# A minibinder for Drosophila dopamine N-acetyltransferase

The starting design was a 70-residue helical minibinder that lay across Drosophila dopamine N-acetyltransferase, gripping it with an N-terminal loop and two helices.

Target: MIEQGTCIVALDEHNPERILGCVIAGVLVPSSLDSFAAQALAAKDNIWGKMVTLLMKASVEGNVYERYGVSKVLLSHMTTVDPSMRGKGLGTRLAAALMEVGRIKGYEVMIAFCSSFYSARQKRAMGMECIYSLAYADYKDESGEVIFKPPAPHTHLQFLAIRL

Starting design: MWEYLFLEELSKEEIEQVKKQKYEYYKQFGVSEELFKKISTIAKKNILEEYKKNPEDYKGFDPDNLLKLI

Predicted starting complex, target first:
Amino acid sequence: MIEQGTCIVALDEHNPERILGCVIAGVLVPSSLDSFAAQALAAKDNIWGKMVTLLMKASVEGNVYERYGVSKVLLSHMTTVDPSMRGKGLGTRLAAALMEVGRIKGYEVMIAFCSSFYSARQKRAMGMECIYSLAYADYKDESGEVIFKPPAPHTHLQFLAIRL
Amino acid sequence: MWEYLFLEELSKEEIEQVKKQKYEYYKQFGVSEELFKKISTIAKKNILEEYKKNPEDYKGFDPDNLLKLI
């Protein structure tokens, strides 16, 4: 995947070298699957490669491009907020800023792959809809062994989307 | 955090390979090494806070293994 990304950073106004939160985003297009496949092959059987393979499955199954009639989407890769800022709305502000950047850049749809219960809840609270969900307990290798066993309450990978 | 997907103990070599591949993934989107390190520090803080607040949710899960990947 050779993509230009968007990174939005919230800084401490009293110490601008301190990052209080960050969102990393980039473009995803149908041909991005080729880049995911190359990354998974390069990682072979390690856990990073297995995670990329999971995202490929979600991308294929969710097929956001056909569902929304678009040829590209803005992928929010990661949002992280320093624990000192929890409960102060910074995650919501970063997401709103990303959505506005997305509108300015001409994106009609933003997506996220949420591996955790908490990130999925936050995204749904912002108005994102789940378009594909996969229980980790159902995601197995060719021998029938469950691949990912995260701690509770992280039971599903969720593919979320919203029109901008 | 994708790190929640890692349940098994990894060798030192496997840990370093995963960290390198993770950085290379984010580097594609303009994340500098300096920013990546700062983000990783935040991830460590978040993991430690969640473990403290909800230890029963993380029963059978060793946060030290997860922190090695960050």
């Amino acid at each position: 995947m050779i993509e230009q990304g968007t990174c939005i950073v919230a800084l401490d106004e009293h110490n601008p070298e301190r990052i209080l939160g960050c969102v990393i985003a980039g473009v995803l297009v149908p041909s991005s699957l080729d880049s995911f496949a190359a990354q998974a092959l390069a990682a072979k059987d390690n856990i990073w490669g297995k995670m990329v393979t999971l995202l490929m499955k979600a991308s294929v199954e969710g097929n956001v491009y056909e569902r929304y009639g678009v040829s590209k989407v803005l992928l929010s890769h990661m949002t992280t907020v320093d624990p000192s800022m929890r409960g102060k709305g910074l995650g919501t502000r970063l997401a709103a800023a990303l959505m506005e950047v997305g509108r300015i850049k001409g994106y009609e749809v933003m997506i996220a792959f949420c591996s955790s219960f908490y990130s999925a809840r936050q995204k749904r609270a912002m108005g994102m809809e789940c378009i594909y969900s996969l229980a980790y307990a159902d995601y197995k290798d060719e021998s029938g062994e469950v691949i990912f066993k995260p701690p509770a309450p992280h039971t599903h990978l969720q593919f979320l989307a919203i029109r901008l | 955090m994708w790190e929640y997907l890692f349940l098994e103990e990894l060798s030192k070599e496997e840990i370093e390979q995963v960290k390198k591949q993770k950085y290379e993934y984010y580097k594609q989107f303009g994340v500098s090494e300096e920013l990546f390190k700062k983000i990783s520090t935040i991830a460590k803080k978040n993991i430690l806070e969640e473990y403290k607040k909800n230890p029963e949710d993380y029963k059978g899960f060793d946060p030290d293994n997860l922190l090695k990947l960050i």

The binder's loop reached target Met51, Phe148 and Pro150. Helix 1 rested against target Trp48 and His77, while helix 2 ran from target Ile19 past Thr80 to Arg86. All structures and binding changes here were computed, not measured. Each step mutated the binder that was best so far, called the reference.

## Step 1

In p.Gln21Asn/p.Tyr25Phe/p.Ala43Glu/p.Phe61Tyr, Gln21 had hydrogen-bonded to target Asn46 and Tyr25 to target His77. Ala43 had no steady partner, and Phe61 touched target Pro151.

Predicted binding was stronger, making this the reference. Asn21 and Phe25 gave up those bonds, but Phe25 added target Phe36 and Gln39 alongside Trp48 and His77, an aromatic-rich site plausibly suited to a nonpolar ring. Glu43 hydrogen-bonded to target Thr80, and Tyr61 to the backbone of target Lys149. Any of these could have contributed.

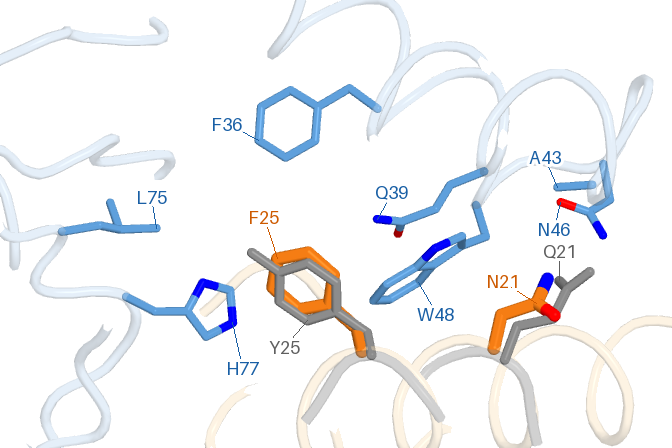
p.Tyr25Phe and p.Gln21Asn near target Phe36, Asn46, Trp48 and His77, with old side chains gray, new ones orange and target residues blue. Throughout, dashed lines are the polar contacts of just the one model drawn; only those that persist from model to model count as bonds in the text.

## Step 2

p.Gln28Phe/p.Asn46Trp replaced Gln28, which grazed target Ser35 and Gln39, and Asn46, which hydrogen-bonded to target Arg86 and the Val81 backbone.

The pair was predicted to impair binding. Phe28 met target Ser35, while Trp46 kept the backbone bond but only leaned on Arg86. Large rings may have suited these polar surroundings poorly.

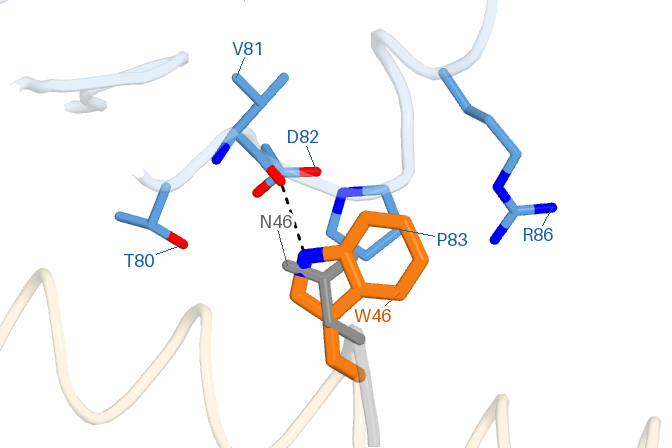
p.Asn46Trp beside target Val81, Pro83 and Arg86.

## Step 3

p.Phe6Glu/p.Asn21Ile altered Phe6, which lay against target Ile47, Trp48 and Met51, and Asn21, which touched target Trp48.

The variant underperformed the reference in prediction. Ile21 kept its partner, but Glu6 left the hydrophobic patch for a salt bridge with target Lys149, and binder Trp2 lost contacts. The new charge pair apparently did not repay the lost packing.

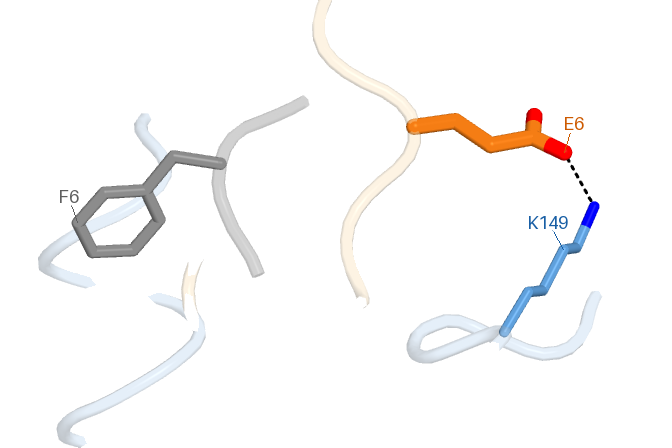
p.Phe6Glu near target Lys149, with the old binder laid onto the new pose.

## Step 4

In p.Glu8Leu/p.Phe29Trp/p.Ile42Leu, Glu8 had no regular partner, Phe29 covered target Ile24 to Gly26 and Leu75, and Ile42 touched target Ile19, Thr80, Val81 and Asp82.

The computed binding call was a loss. Leu8 remained free, Trp29 lost target Ile2, and Leu42 lost target Val81. The original shapes may have fitted more closely.

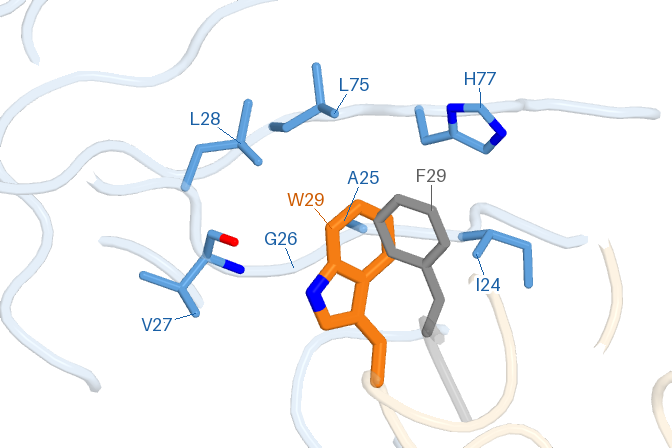
p.Phe29Trp against target Ile24, Gly26, Leu75 and His77.

## Step 5

p.Glu43Pro/p.Glu49Asp/p.Lys53His changed helix 2, where Glu43 bonded to target Thr80, Glu49 touched target Pro83, and Lys53 sat near the like charge of target Arg86.

Predicted binding was far weaker. Asp49 formed a salt bridge with target Arg86 and His53 eased the charge conflict, yet Pro43 lost Thr80 and the pose shifted. Proline, lacking a backbone NH, may have distorted the helix.

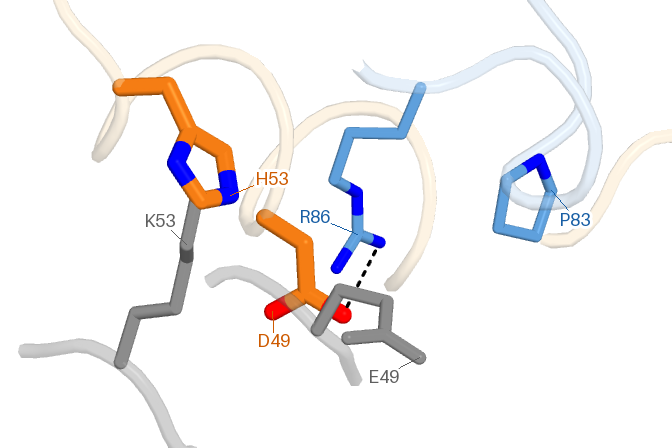
p.Glu49Asp and p.Lys53His near target Pro83 and Arg86.

## Step 6

In p.Tyr4Leu/p.Phe6Pro/p.Gln17Lys, Tyr4 had touched target Pro151 and His154, Phe6 the patch around target Ile47, and Gln17 only the edge of target Asn46.

These mutations were predicted to improve binding and were carried forward. Leu4 settled among target Met51, Ser115, Tyr136, Phe148 and Pro150, while Pro6 kept Ile47 and Lys17 stayed peripheral. Binder Glu3 gained a hydrogen bond to target Ser115 as Trp2 withdrew from Met51. The loop seemed to have rearranged so that leucine filled a largely hydrophobic pocket.

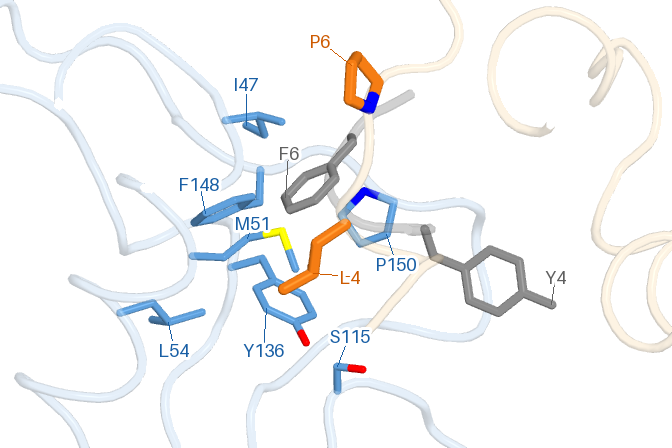
p.Tyr4Leu and p.Phe6Pro among target Ile47, Met51, Tyr136 and Phe148.

## Step 7

p.Leu48Ile/p.Asp57Leu involved Leu48, which had no steady target contact, and Asp57, which hydrogen-bonded to target Tyr118 and touched Pro153.

The variant roughly matched the reference in prediction and was not kept. Ile48 stayed off the target, and Leu57 traded the bond for contact with target Ala152, perhaps an even exchange.

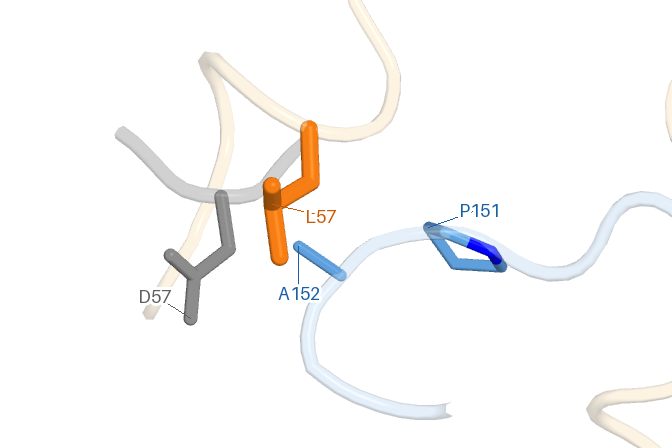
p.Asp57Leu near target Pro151 and Ala152, with the old binder laid onto the new pose.

## Step 8

In p.Met1Phe/p.Glu13Lys/p.Asn21Ala/p.Asp57Leu, Met1 had touched target Met51, Leu55 and Ser115, and Asn21 target Ala43 and Trp48. Glu13 was free, and Asp57 bonded to target Tyr118.

The computed call was essentially no change, so the reference stood. Phe1 met target His77 and Ser115, Lys13 stayed free, Ala21 kept Trp48, and Leu57 leaned on Tyr118. These positions were either tolerant or offset one another.

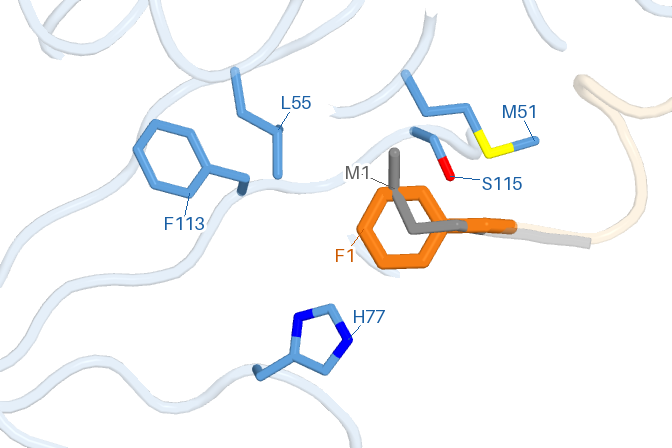
p.Met1Phe among target Met51, Leu55, His77 and Ser115.

## Step 9

p.Pro6Phe/p.Lys17Gln/p.Asn21Gln/p.Tyr61Phe restored starting residues. Pro6 had touched target Ile47, Lys17 grazed target Asn46, Asn21 met target Ala43 and Trp48, and Tyr61 lay on target Pro151.

Binding was predicted to be weaker. Gln21 regained its hydrogen bond to target Asn46, and positions 17 and 61 kept their partners. Phe6, however, found no steady contact and binder Met1 lost target Met51, suggesting that the ring no longer suited the rearranged loop.

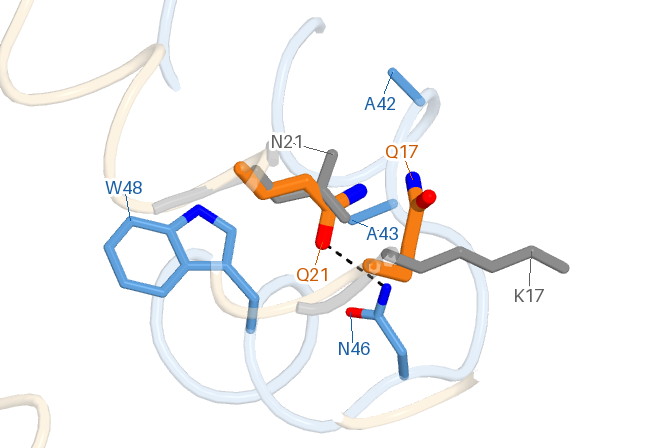
p.Asn21Gln and p.Lys17Gln near target Ala43, Asn46 and Trp48.

## Step 10

In p.Gly30Ser/p.Val31Phe/p.Glu49Gly, Gly30 had no target partner, Val31 touched target Ile24, and Glu49 lay on target Pro83 while salt-bridging to Arg86.

The set was expected to impair binding severely. Ser30 brushed target Gln4 and Phe31 kept Ile24, but Gly49 lost both partners. Besides removing the salt bridge, glycine may have loosened helix 2, while losing Gly30 may have strained the preceding turn.

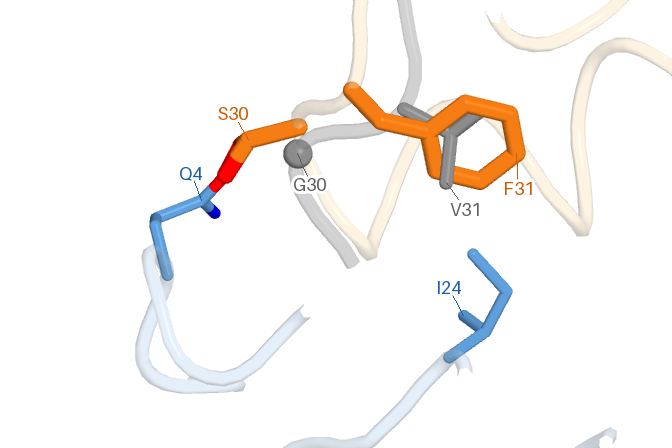
p.Gly30Ser and p.Val31Phe near target Gln4 and Ile24.

## Step 11

p.Asp57Leu/p.Pro63Ile replaced Asp57, still bonded to target Tyr118, and Pro63, a helix 3 residue without steady target contact.

The variant outperformed the reference in prediction and replaced it. Leu57 only skimmed target Tyr118, Pro151 and Ala152, and Ile63 stayed off the target. Elsewhere, binder Trp2 reached target Pro151 and Glu3 bonded to the target Ser116 backbone. Those contacts had also appeared in step 8 without benefit, so they did not explain the gain.

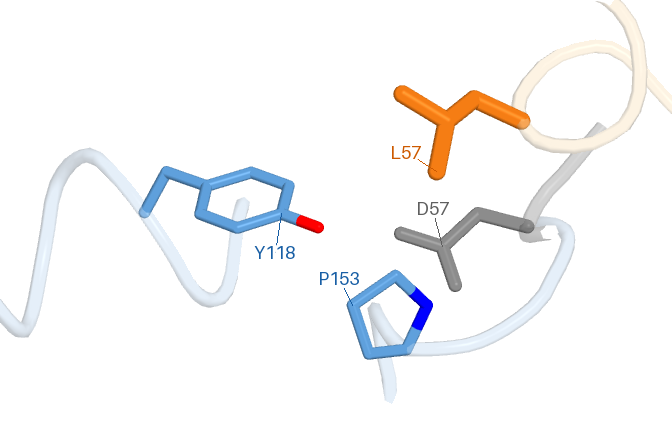
p.Asp57Leu near target Tyr118 and Pro153.

## Step 12

In p.Phe25Asn/p.Ile42Asn, Phe25 had nestled among target Phe36, Trp48, Val52 and His77, and Ile42 against target Ile19, Thr80 and Val81.

The computed call was a loss. Asn25 hydrogen-bonded to target Gln39 and His77, and Asn42 to Thr80, but contact with Phe36, Val52 and Val81 disappeared. The polar bonds apparently could not replace hydrophobic burial.

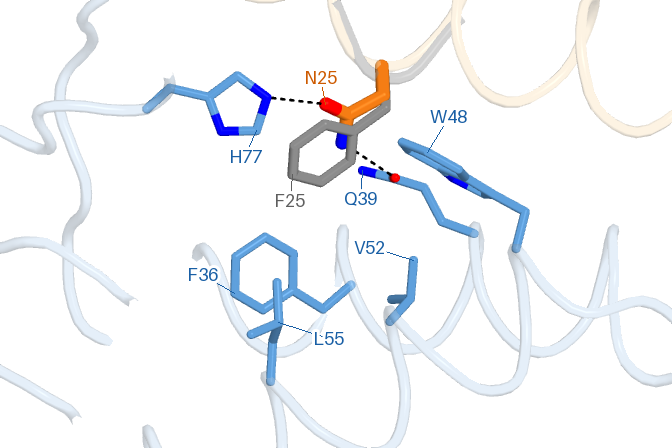
p.Phe25Asn among target Phe36, Gln39, Trp48 and His77.

## Step 13

p.Leu4Ile/p.Phe25Asp/p.Glu43Phe altered Leu4 in the target's Met51–Phe148 pocket, Phe25 beside target Trp48, and Glu43, which now rested on target Met78.

Predicted binding fell far below the reference. Ile4 left the pocket for target Pro150 and His154, Asp25 bonded to His77 but lost Phe36 and Val52, and Phe43 added Thr80. Losing the leucine anchor and placing a charge in the aromatic site were both plausible costs.

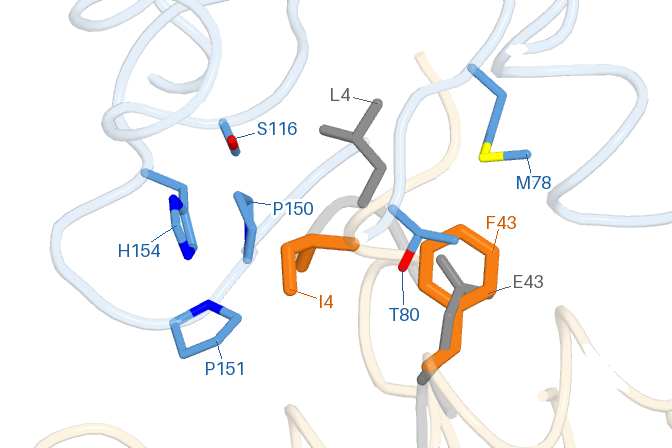
p.Leu4Ile and p.Glu43Phe with target Met78, Thr80, Pro150 and His154, the old binder laid onto the new pose.

## Step 14

p.Asn21Met/p.Lys22Ile/p.Phe25Ile changed helix 1 residues that all touched target Trp48, with Asn21 also making a backbone hydrogen bond there.

The mutations greatly weakened modelled binding. The binder adopted a different pose, with Met21 by target Ile19, Ile22 by Ile24, and Ile25 by Met78 and Thr80. Hydrophobicity alone seemed insufficient to hold the helix on Trp48.

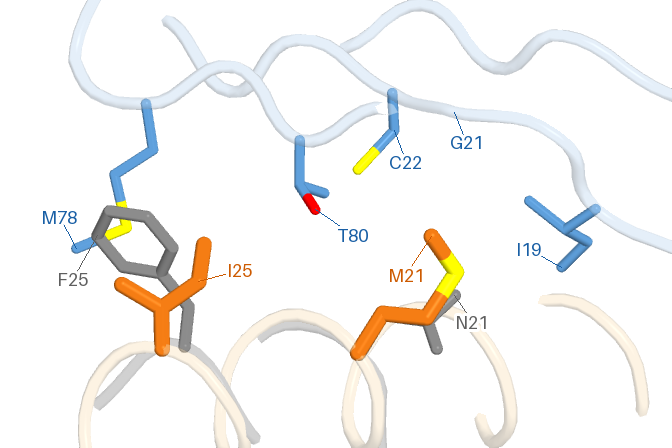
p.Phe25Ile and p.Asn21Met near target Ile19, Met78 and Thr80, with the old binder laid onto the new pose.

## Step 15

In p.Asn21Gln/p.Ile39Val/p.Glu43Ala, Asn21 had adjoined target Ala43 and Trp48, Ile39 target Cys22, Ile24 and Met78, and Glu43 target Met78.

The variant trailed the reference in prediction. Gln21 hydrogen-bonded to target Asn46 and the Ala42 backbone, but Val39 exchanged Ile24 for Thr80 and Ala43 lost Met78. Binder Glu49 also lost its salt bridge. Shorter side chains may have weakened helix 2's grip.

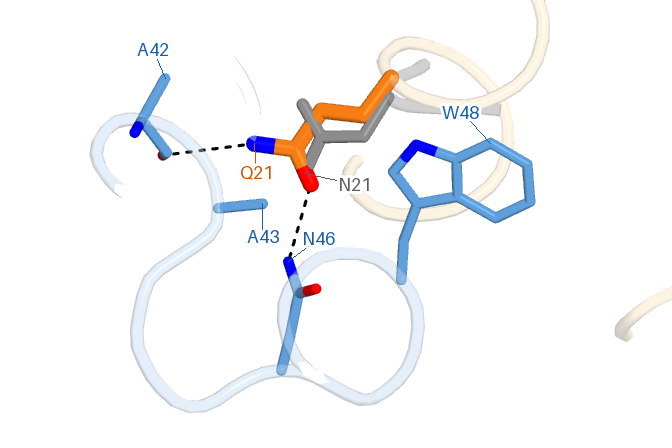
p.Asn21Gln beside target Ala42, Ala43, Asn46 and Trp48.

## Step 16

p.Phe25Val/p.Phe29Trp replaced the ring beside target Phe36 and Trp48 and the ring covering target Ile24 to Gly26.

The predicted binding call was a loss. Trp29 kept its partners and added target His77, whereas Val25 retained only Trp48. Valine was probably too small for the site, though tryptophan had also featured in the loss at step 4.

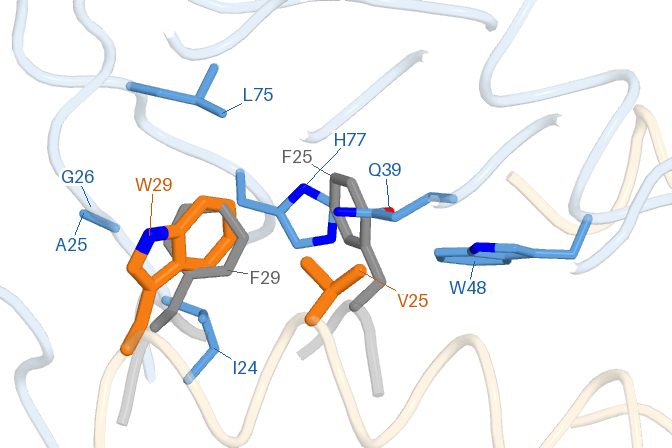
p.Phe29Trp and p.Phe25Val among target Ile24, Trp48, Leu75 and His77.

## Step 17

In p.Glu3Tyr/p.Pro6Asp/p.Asn21Trp/p.Phe25Gln, Glu3 had bonded to target Ser115 and Ser116, Pro6 touched target Ile47, and Asn21 and Phe25 flanked target Trp48.

Computed binding was much weaker. Tyr3 preserved the bonds and Trp21 added contact with target Ala42. Asp6 lost Ile47, however, and Gln25 bonded to His77 while losing Phe36 and Val52. Polar groups again seemed poor substitutes at hydrophobic sites.

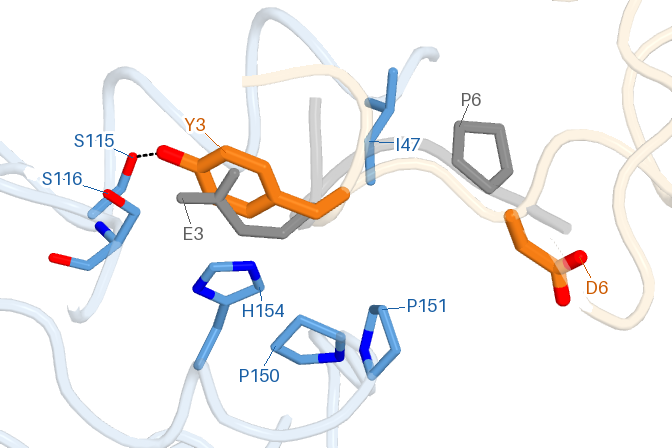
p.Glu3Tyr and p.Pro6Asp near target Ile47, Ser115, Ser116 and His154.

## Step 18

p.Leu4Phe/p.Val18Ile/p.Lys59Thr changed Leu4 in its pocket, Val18 against target Asn46 and Ile47, and Lys59 at the fringe of target Pro151.

The set was predicted to impair binding. Phe4 touched only target Pro150, Ile18 lost Ile47, and Thr59 made no steady contact. Like tyrosine and isoleucine at position 4, phenylalanine sat outside the pocket, suggesting that leucine's shape mattered.

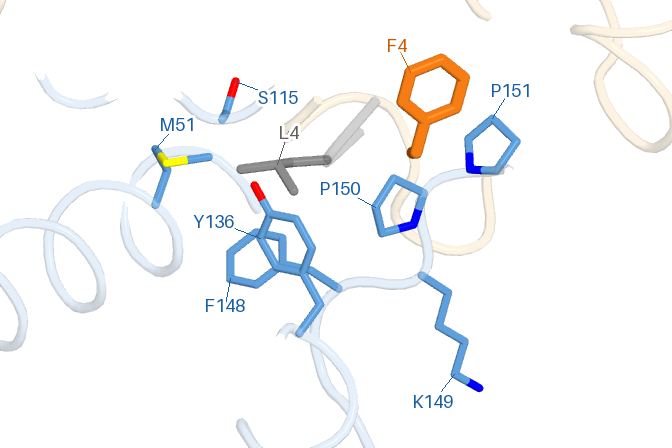
p.Leu4Phe near target Met51, Tyr136, Phe148 and Pro150.

## What the target wanted

The best design came from step 11 and carried the mutations of steps 1, 6 and 11. Its interface was confidently modelled, and its predicted binding far exceeded that of the start.

Final design: MWELLPLEELSKEEIEKVKKNKYEFYKQFGVSEELFKKISTIEKKNILEEYKKNPELYKGYDIDNLLKLI

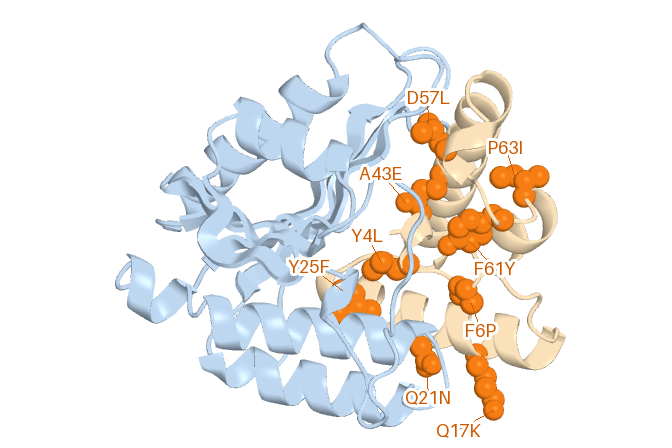
The final complex, with the target pale blue, the binder pale orange and side chains that differ from the start as orange spheres.

Mutations always came in groups, so preferences at single positions remained inferences. The predictions favored leucine at binder position 4 for the pocket of target Met51, Tyr136 and Phe148, with Pro6 against target Ile47 and position 3 hydrogen-bonding to target Ser115 and Ser116. On helix 1, they favored phenylalanine at 25 among target Phe36, Trp48, Val52 and His77, a compact residue at 21, and Phe29 over the target's Ile24–Gly26 strand.

On helix 2, the preferred designs kept Ile39 and Ile42 against target Ile19, Cys22 and Met78. Polar Asn46 met the target Val81 backbone, while Lys45 and Glu49 paired with target Asp82 and Arg86.

The predictions disfavored variants with polar or aliphatic residues at binder position 25, acids at 6, tryptophan at 29, or proline or glycine within helix 2. Extra hydrogen bonds repeatedly failed to make up for lost hydrophobic packing.